Designing a minibinder against an MmcQ/YjbR family protein

A proline in one of the target's helices marked this site, with small and oily side chains beside it and a spread of glutamates around them. The target was an MmcQ/YjbR family DNA-binding protein from Actinomycetes. Every structure and binding verdict here came from calculation, with no experiment behind it.

Target: MADWGDVRTIASGLPGVVEGTTFGSVSWKVGGKLLVWDRPLRKPDLAELGLASQGGSVLGASVEDEPTKLALIEEEPGVFFTTAHFAGYAAILVRLERIALPRLEELIDEAWFARAPARLRREREG

Starting binder: QPYLSEREMLRLYRMLKRERRRAGRGTSPAIDRALERLYYMLRAYARAQEGRRRDDDDDEDLLQ

A model of the two together, with the target as the first chain:
């Protein structure tokens, strides 16, 4: 089970990652690109999902591509999901309190590789 | 007719991506080719399901 402290620790430990705030929500970026962010469900999202409330924290995360997004949802549909708002974006929603810490580390690391400038990627790959 | 279901292709795609990440600089060209082929098959399926939205959007839409 993970929390926002875990997200901050993992994201801030990656090269070039900057924490910020946009629209009142915390976000982490690398090279000006979103990595992960706090993304509360909006009323249209809740209606689409048939929910009265989101029930917990929702993390937005960048992914490499749409097949990756679909694969994560197929692997753990109780943890990973999406809504119509995110259709066509290489981004996924995460029920933060449901993701295992090693999976969160993998998710954020993969998001970093998908968005980081080439120089930073090369330095980490060796 | 595809030999693999969409679910099977998704699982293989994810498995091979994990292997590429684990292997680092020593990744087999065979793995890269398999990932490319799976990507194209899965993108065709995904577009049929999701209605052809544009993918080069800015980060502000993701925050809203």
């Amino acid at each position: 089970m993970a929390d926002w402290g875990d997200v901050r620790t993992i994201a801030s430990g990656l090269p070039g990652v900057v924490e910020g705030t946009t629209f009142g929500s915390v976000s982490w970026k690398v090279g000006g690109k979103l990595l992960v962010w706090d993304r509360p469900l909006r009323k249209p999202d809740l209606a689409e999902l048939g929910l009265a409330s989101q029930g917990g924290s929702v993390l937005g995360a960048s992914v490499e591509d749409e097949p990756t997004k679909l694969a994560l949802i197929e692997e753990e549909p109780g943890v990973f999901f999406t809504t119509a708002h995110f259709a066509g974006y290489a981004a996924i929603l995460v029920r933060l309190e449901r993701i295992a810490l090693p999976r969160l580390e993998e998710l954020i690391d993969e998001a970093w590789f998908a968005r980081a400038p080439a120089r930073l990627r090369r330095e980490r790959e060796g | 007719q595809p030999y693999l279901s969409e679910r099977e292709m998704l699982r293989l795609y994810r498995m091979l991506k994990r292997e590429r990440r684990r292997a680092g600089r020593g990744t087999s060209p065979a793995i890269d080719r398999a990932l490319e082929r799976l990507y194209y098959m899965l993108r065709a399926y995904a577009r049929a399901q999701e209605g052809r939205r544009r993918d080069d959007d800015d980060d502000e839409d993701l925050l809203q």

The binder's first two helices met around that proline, target P67, while its acidic loop and short third helix reached toward target L34, W37 and Y89. Each mutant was built on the template, meaning the best design so far, and position numbers in replacements always refer to the binder.

The first mutant had Y to V at position 39 and L to F at position 42, in helix 2. Both old residues rested on target P67, and the tyrosine also touched D65. According to the prediction, it bound worse than the template. No reliable pose emerged, though shrinking one side chain and enlarging the other may have spoiled the fit around the proline.

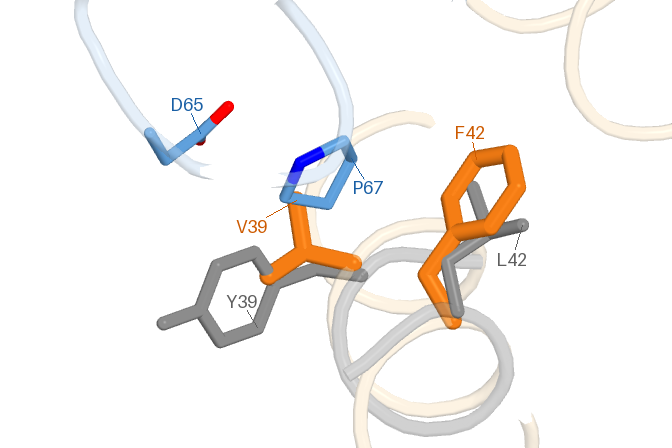
Y to V at 39 and L to F at 42 by target D65 and P67, with old side chains gray, new ones orange and target residues blue. The close-ups each come from a single predicted structure, whose polar contacts are dashed; the text goes by what most predictions agree on, which may be fewer bonds.

Next came R to Y at position 14 in helix 1 and E to M at position 50 in helix 2. The arginine had touched target A71 and formed salt bridges with E75, E106 and E110; the glutamate had sat near target E66. This mutant was classed as strongly affinity-enhancing in the model and became the template. The tyrosine lay against target A71 and L72 and hydrogen-bonded to E106, while the methionine met target E66, K69 and L70. Added nonpolar contact and relief of charge repulsion probably outweighed the lost salt bridges, though neither replacement was tested alone.

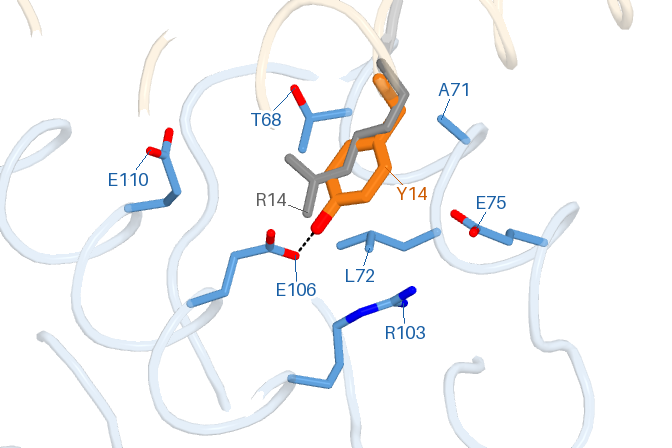
R to Y at 14, with target A71, L72, E75, E106 and E110.

Y to V at position 13 was paired with D to W at position 59, in helix 3. The tyrosine had hydrogen-bonded to target D65 and covered P67; the aspartate had paired with target K29 and touched L34. The change seemed to hurt predicted binding. Valine reached only target A71, and tryptophan leaned on K29 and L34 without a salt bridge, so either lost polar contact could have mattered.

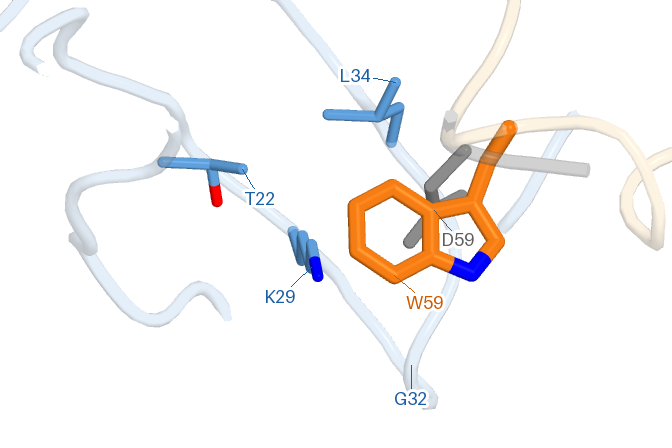
D to W at 59, with target K29 and L34.

Another mutant combined R to Q at position 25, in the loop after helix 1, with D to G at position 61, in helix 3. The arginine had paired with target E110 and lain on F113. The aspartate had held target Y89 and made a backbone hydrogen bond with H85. It would seem that these left computed affinity much lower. Glutamine merely grazed target E125, and glycine kept only the H85 bond, suggesting that two footholds had weakened together.

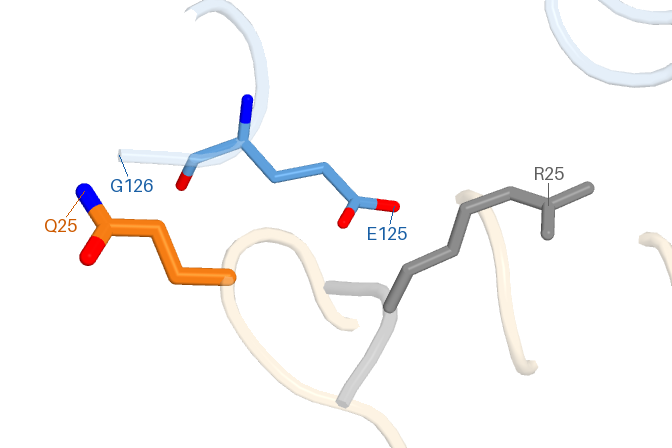
R to Q at 25 near target E125 and G126, with the old binder laid onto the new pose.

Then came Y to K at position 14 and L to V at position 42, replacing the contacts with target A71, L72 and E106 and with P67, respectively. With these, the modelled association seemed to deteriorate sharply, and no pose was trustworthy. Lysine might look suited to such an acidic surface, but both new side chains plausibly covered the nonpolar patches less well.

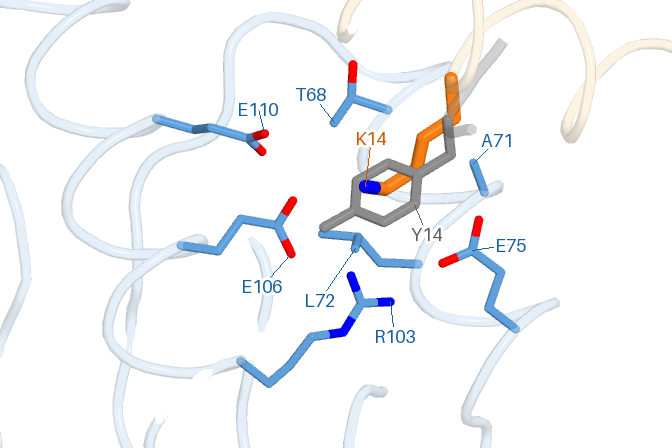
Y to K at 14, with target A71, L72, E75 and E106.

The next mutant had R to S at position 43 and Q to I at position 49, in helix 2, plus R to P at position 53, in the following loop. Binder R43 had no steady partner, Q49 lay on target L70, and R53 skimmed target E66 and G88. It was predicted to bind better and became the template. Serine, isoleucine and proline only brushed target P67, L70 and G88, respectively, which hardly explained the gain. Binder R11 and Y14 picked up contacts with target E75, so the effect may have been indirect, perhaps through a stiffer loop.

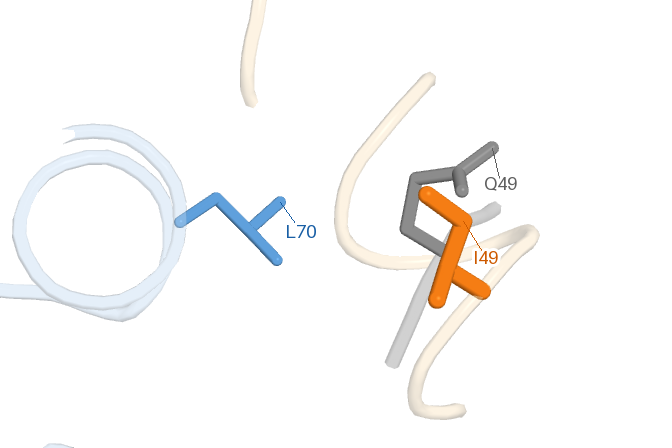
Q to I at 49, with target L70.

P to L at position 53 came with L to A at position 63, in helix 3. The proline had just reached target G88, while the leucine had nestled among target T22, F23, L34 and W37. The predicted classification was strongly affinity-reducing. The new leucine reached target E66, but of those four neighbors the alanine kept only T22. Stripping a hydrophobic cluster was a likely cost, though losing the proline may have contributed.

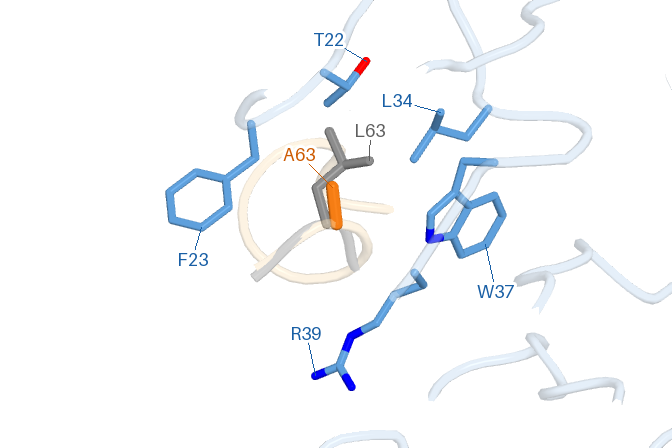
L to A at 63, with target T22, F23, L34 and W37.

R to D at position 21, in helix 1, was also tried with P to L at position 53. The arginine had lain on target E106 and paired with D109; the proline had skimmed G88. This seemed to hurt badly in the prediction, leaving no credible pose. An aspartate facing those target acids would be expected to repel them, although the shared leucine replacement was again a suspect.

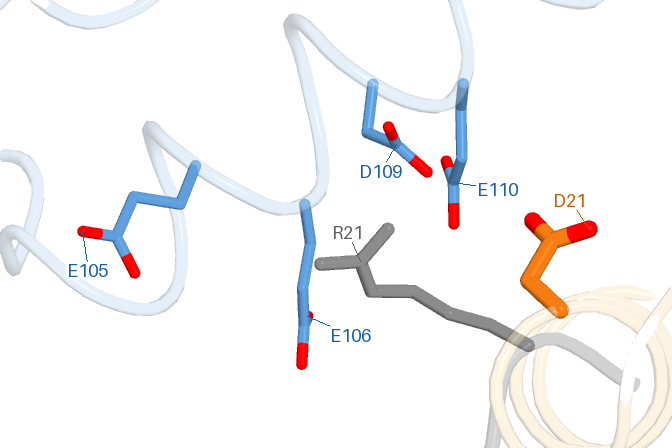
R to D at 21, with target E105, E106, D109 and E110.

Another mutant carried L to T at position 10 in helix 1, R to E at position 25 and L to N at position 42. The leucines had covered target L70 and A71, and P67, respectively, and the arginine had engaged target E110, F113 and E125. Predicted affinity appeared far lower, with no dependable pose. Polar groups on a nonpolar patch and a reversed charge beside glutamates were both plausible causes.

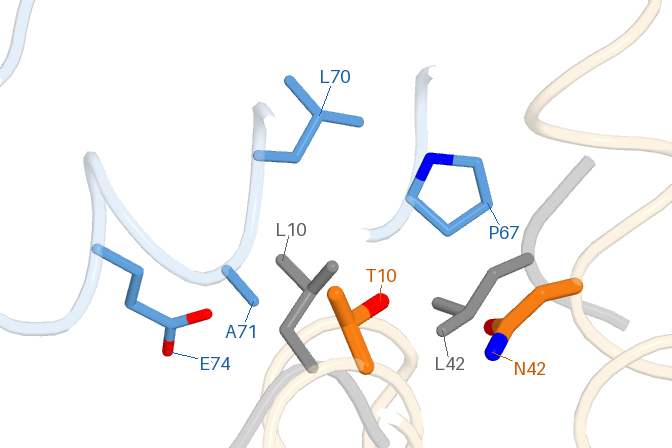
L to T at 10 and L to N at 42, with target P67, L70, A71 and E74.

Next were R to T at position 18 in helix 1, R to Q at position 25 and L to P at position 42. Binder R18 had paired with target E106, close to the like charge of R103; the other two had held target E110 and F113, and P67. The computed association seemed to deteriorate severely, and the binder could not be placed with confidence. Two positive charges were gone, and proline may also have disrupted helix 2.

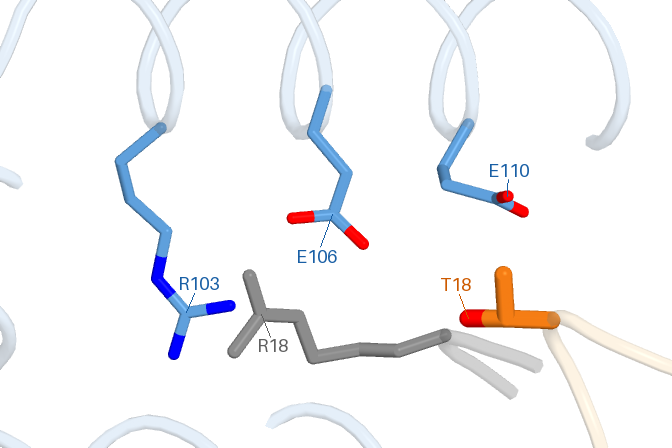
R to T at 18, with target R103, E106 and E110.

R to P at position 7, in helix 1, went with L to P at position 62, in helix 3. The arginine had paired with target E74, and the leucine had fitted among target L34, W37, F86 and Y89. The prediction had this mutant binding worse than the template. The first proline touched target E74 without a salt bridge, and the second met only H85 and Y89. Lost charge pairing, lost hydrophobic contact and helix strain could all have contributed.

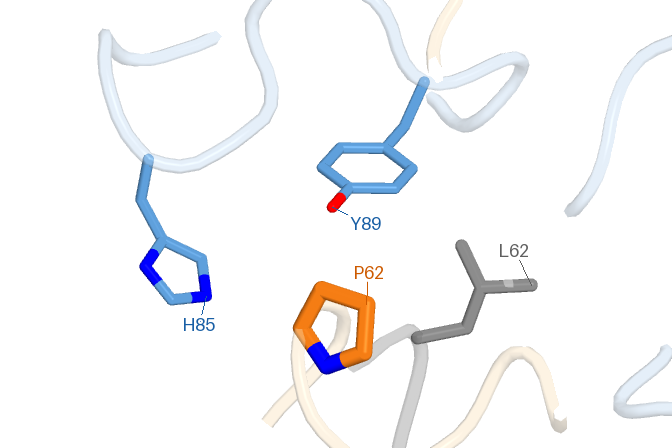
L to P at 62 near target H85 and Y89, with the old binder laid onto the new pose.

Then came R to I at position 7, R to G at position 20 in helix 1, and D to F at position 56 in the acidic loop. The arginines had paired with target E74 and with E64 and E110, while the aspartate had grazed target Y89. The model classed this mutant as strongly affinity-reducing and found no convincing pose. Removing those salt bridges probably cost something, and glycine may have loosened the helix.

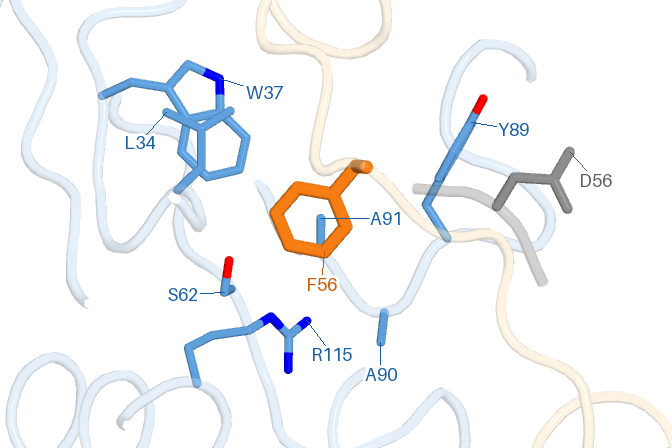
D to F at 56 near target Y89, A90 and R115, with the mutant laid onto the earlier design's pose.

The following mutant had M to E at position 50, R to D at position 54 in the acidic loop, and D to R at position 61. The methionine had lain on target E66, K69 and L70, the arginine on G88 and Y89, and the aspartate on H85 and Y89. The change seemed to hurt modelled binding. The new arginine engaged target H85 and Y89, but neither new acid found a steady partner, which pointed to positions 50 and 54 as the likelier costs.

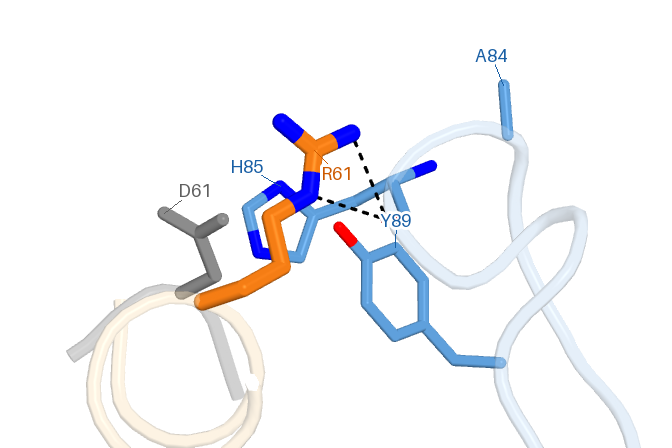
D to R at 61, with target A84, H85 and Y89.

L to K at position 10 was combined with P to E at position 53. The leucine had covered target L70 and A71, and the proline had brushed G88. It would seem that predicted affinity ended up much lower, and no pose was reliable. Burying a charge against the nonpolar patch would be costly, and the loop had also lost its proline.

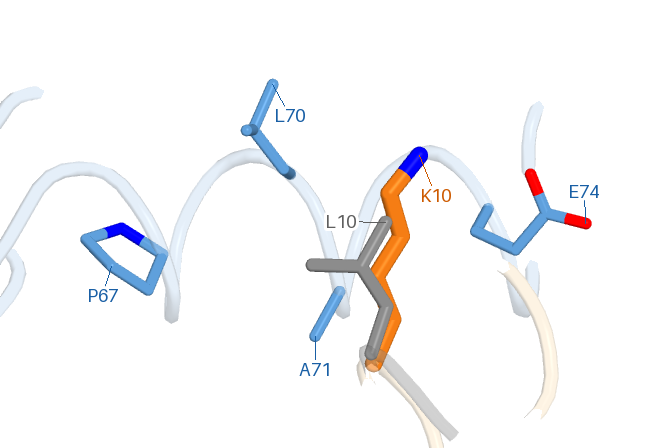
L to K at 10, with target P67, L70, A71 and E74.

Next came D to E at position 59 and D to A at position 61. The first aspartate had engaged target K29 and L34, and the second H85 and Y89. The predicted association seemed to improve, and this mutant became the template. Glutamate kept the same partners, while alanine kept the H85 backbone bond and still rested on Y89. Binder D58 now hydrogen-bonded to target Y89, and binder D56 to the backbone of A90. One fewer charge may have let this crowded acidic stretch settle, though the credit could not be divided.

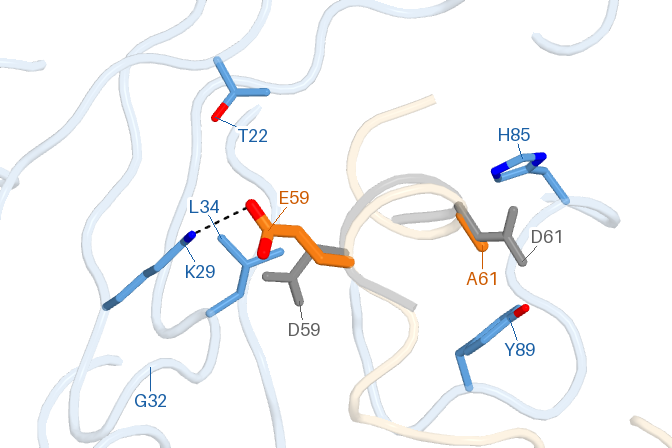
D to E at 59 and D to A at 61, with target K29, L34, H85 and Y89.

Another mutant had R to K at position 18, R to G at position 25 and M to E at position 50. The old residues had engaged target E106; E110, F113 and G126; and E66, K69 and A87, respectively. According to the prediction, it bound far worse, and the pose shifted. Lysine kept the E106 salt bridge, but glycine held nothing steadily. Glutamate paired with target K69 yet sat near E66, so repulsion probably compounded the lost loop contacts.

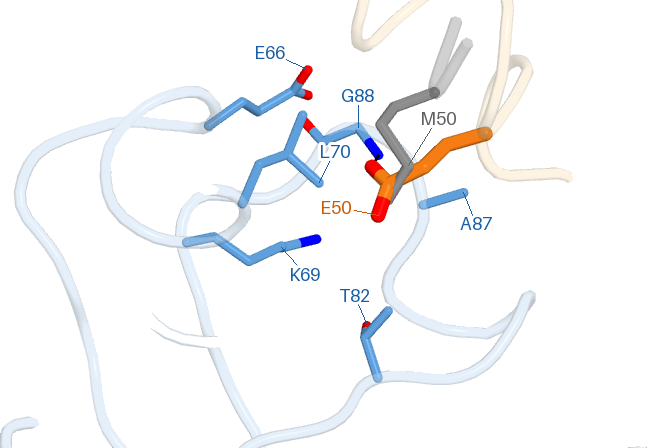
M to E at 50, with target E66, K69, A87 and G88.

P to A at position 2, near the N terminus, came with A to R at position 23, in helix 1. Neither old residue had a steady target contact. The mutant was computed to be roughly affinity-neutral, and the template stayed. The new residues found no lasting partners either, presumably because they lay outside the interface.

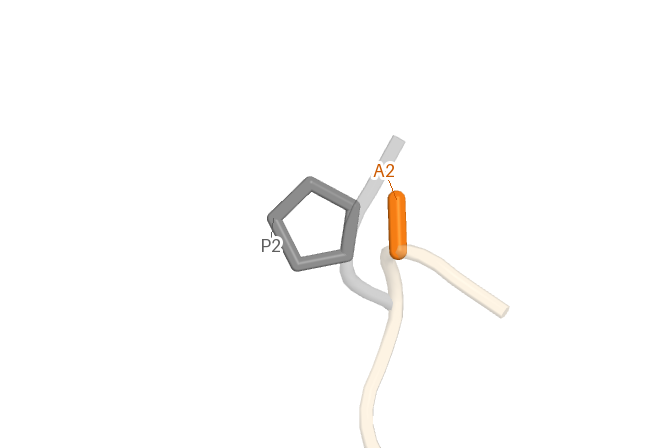
P to A at 2, with no target residue close enough to draw.

The best design therefore carried Y14, S43, I49, M50, P53, E59 and A61. It was predicted to bind far better than the starting binder, with a confidently modelled interface.

Final binder: QPYLSEREMLRLYYMLKRERRRAGRGTSPAIDRALERLYYMLSAYARAIMGRPRDDDDEEALLQ

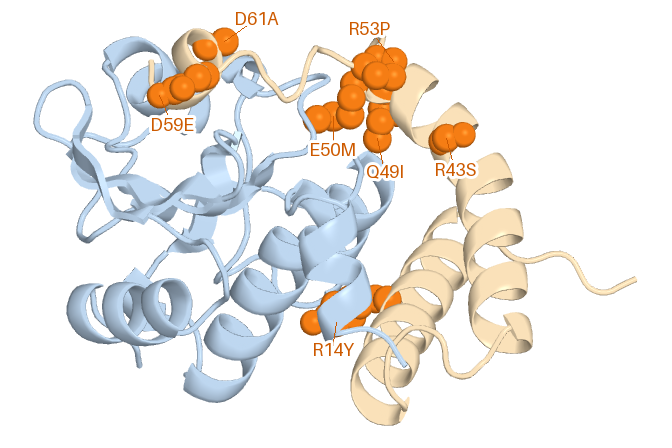
The final complex, with the target pale blue, the binder pale orange and side chains that differ from the start as orange spheres.

Since replacements always came in groups, the preferences at single positions remained inferences. The predictions favored nonpolar cover over target P67, L70, A71 and L72, from leucines at binder positions 10 and 42 and tyrosines at 13, 14 and 39. Around that patch they favored arginines at 7, 18, 20, 21 and 25, facing the target's acids, and methionine rather than glutamate at 50, beside target E66. In the tail they favored leucines at 62 and 63 against target L34 and W37, an acid at 59 for target K29, and alanine at 61 and arginine at 54 against target Y89, with proline at 53 in the loop. They disfavored polar side chains on the nonpolar patch, acids facing acids, prolines in the contacting helices and any trimming of the tail's leucines.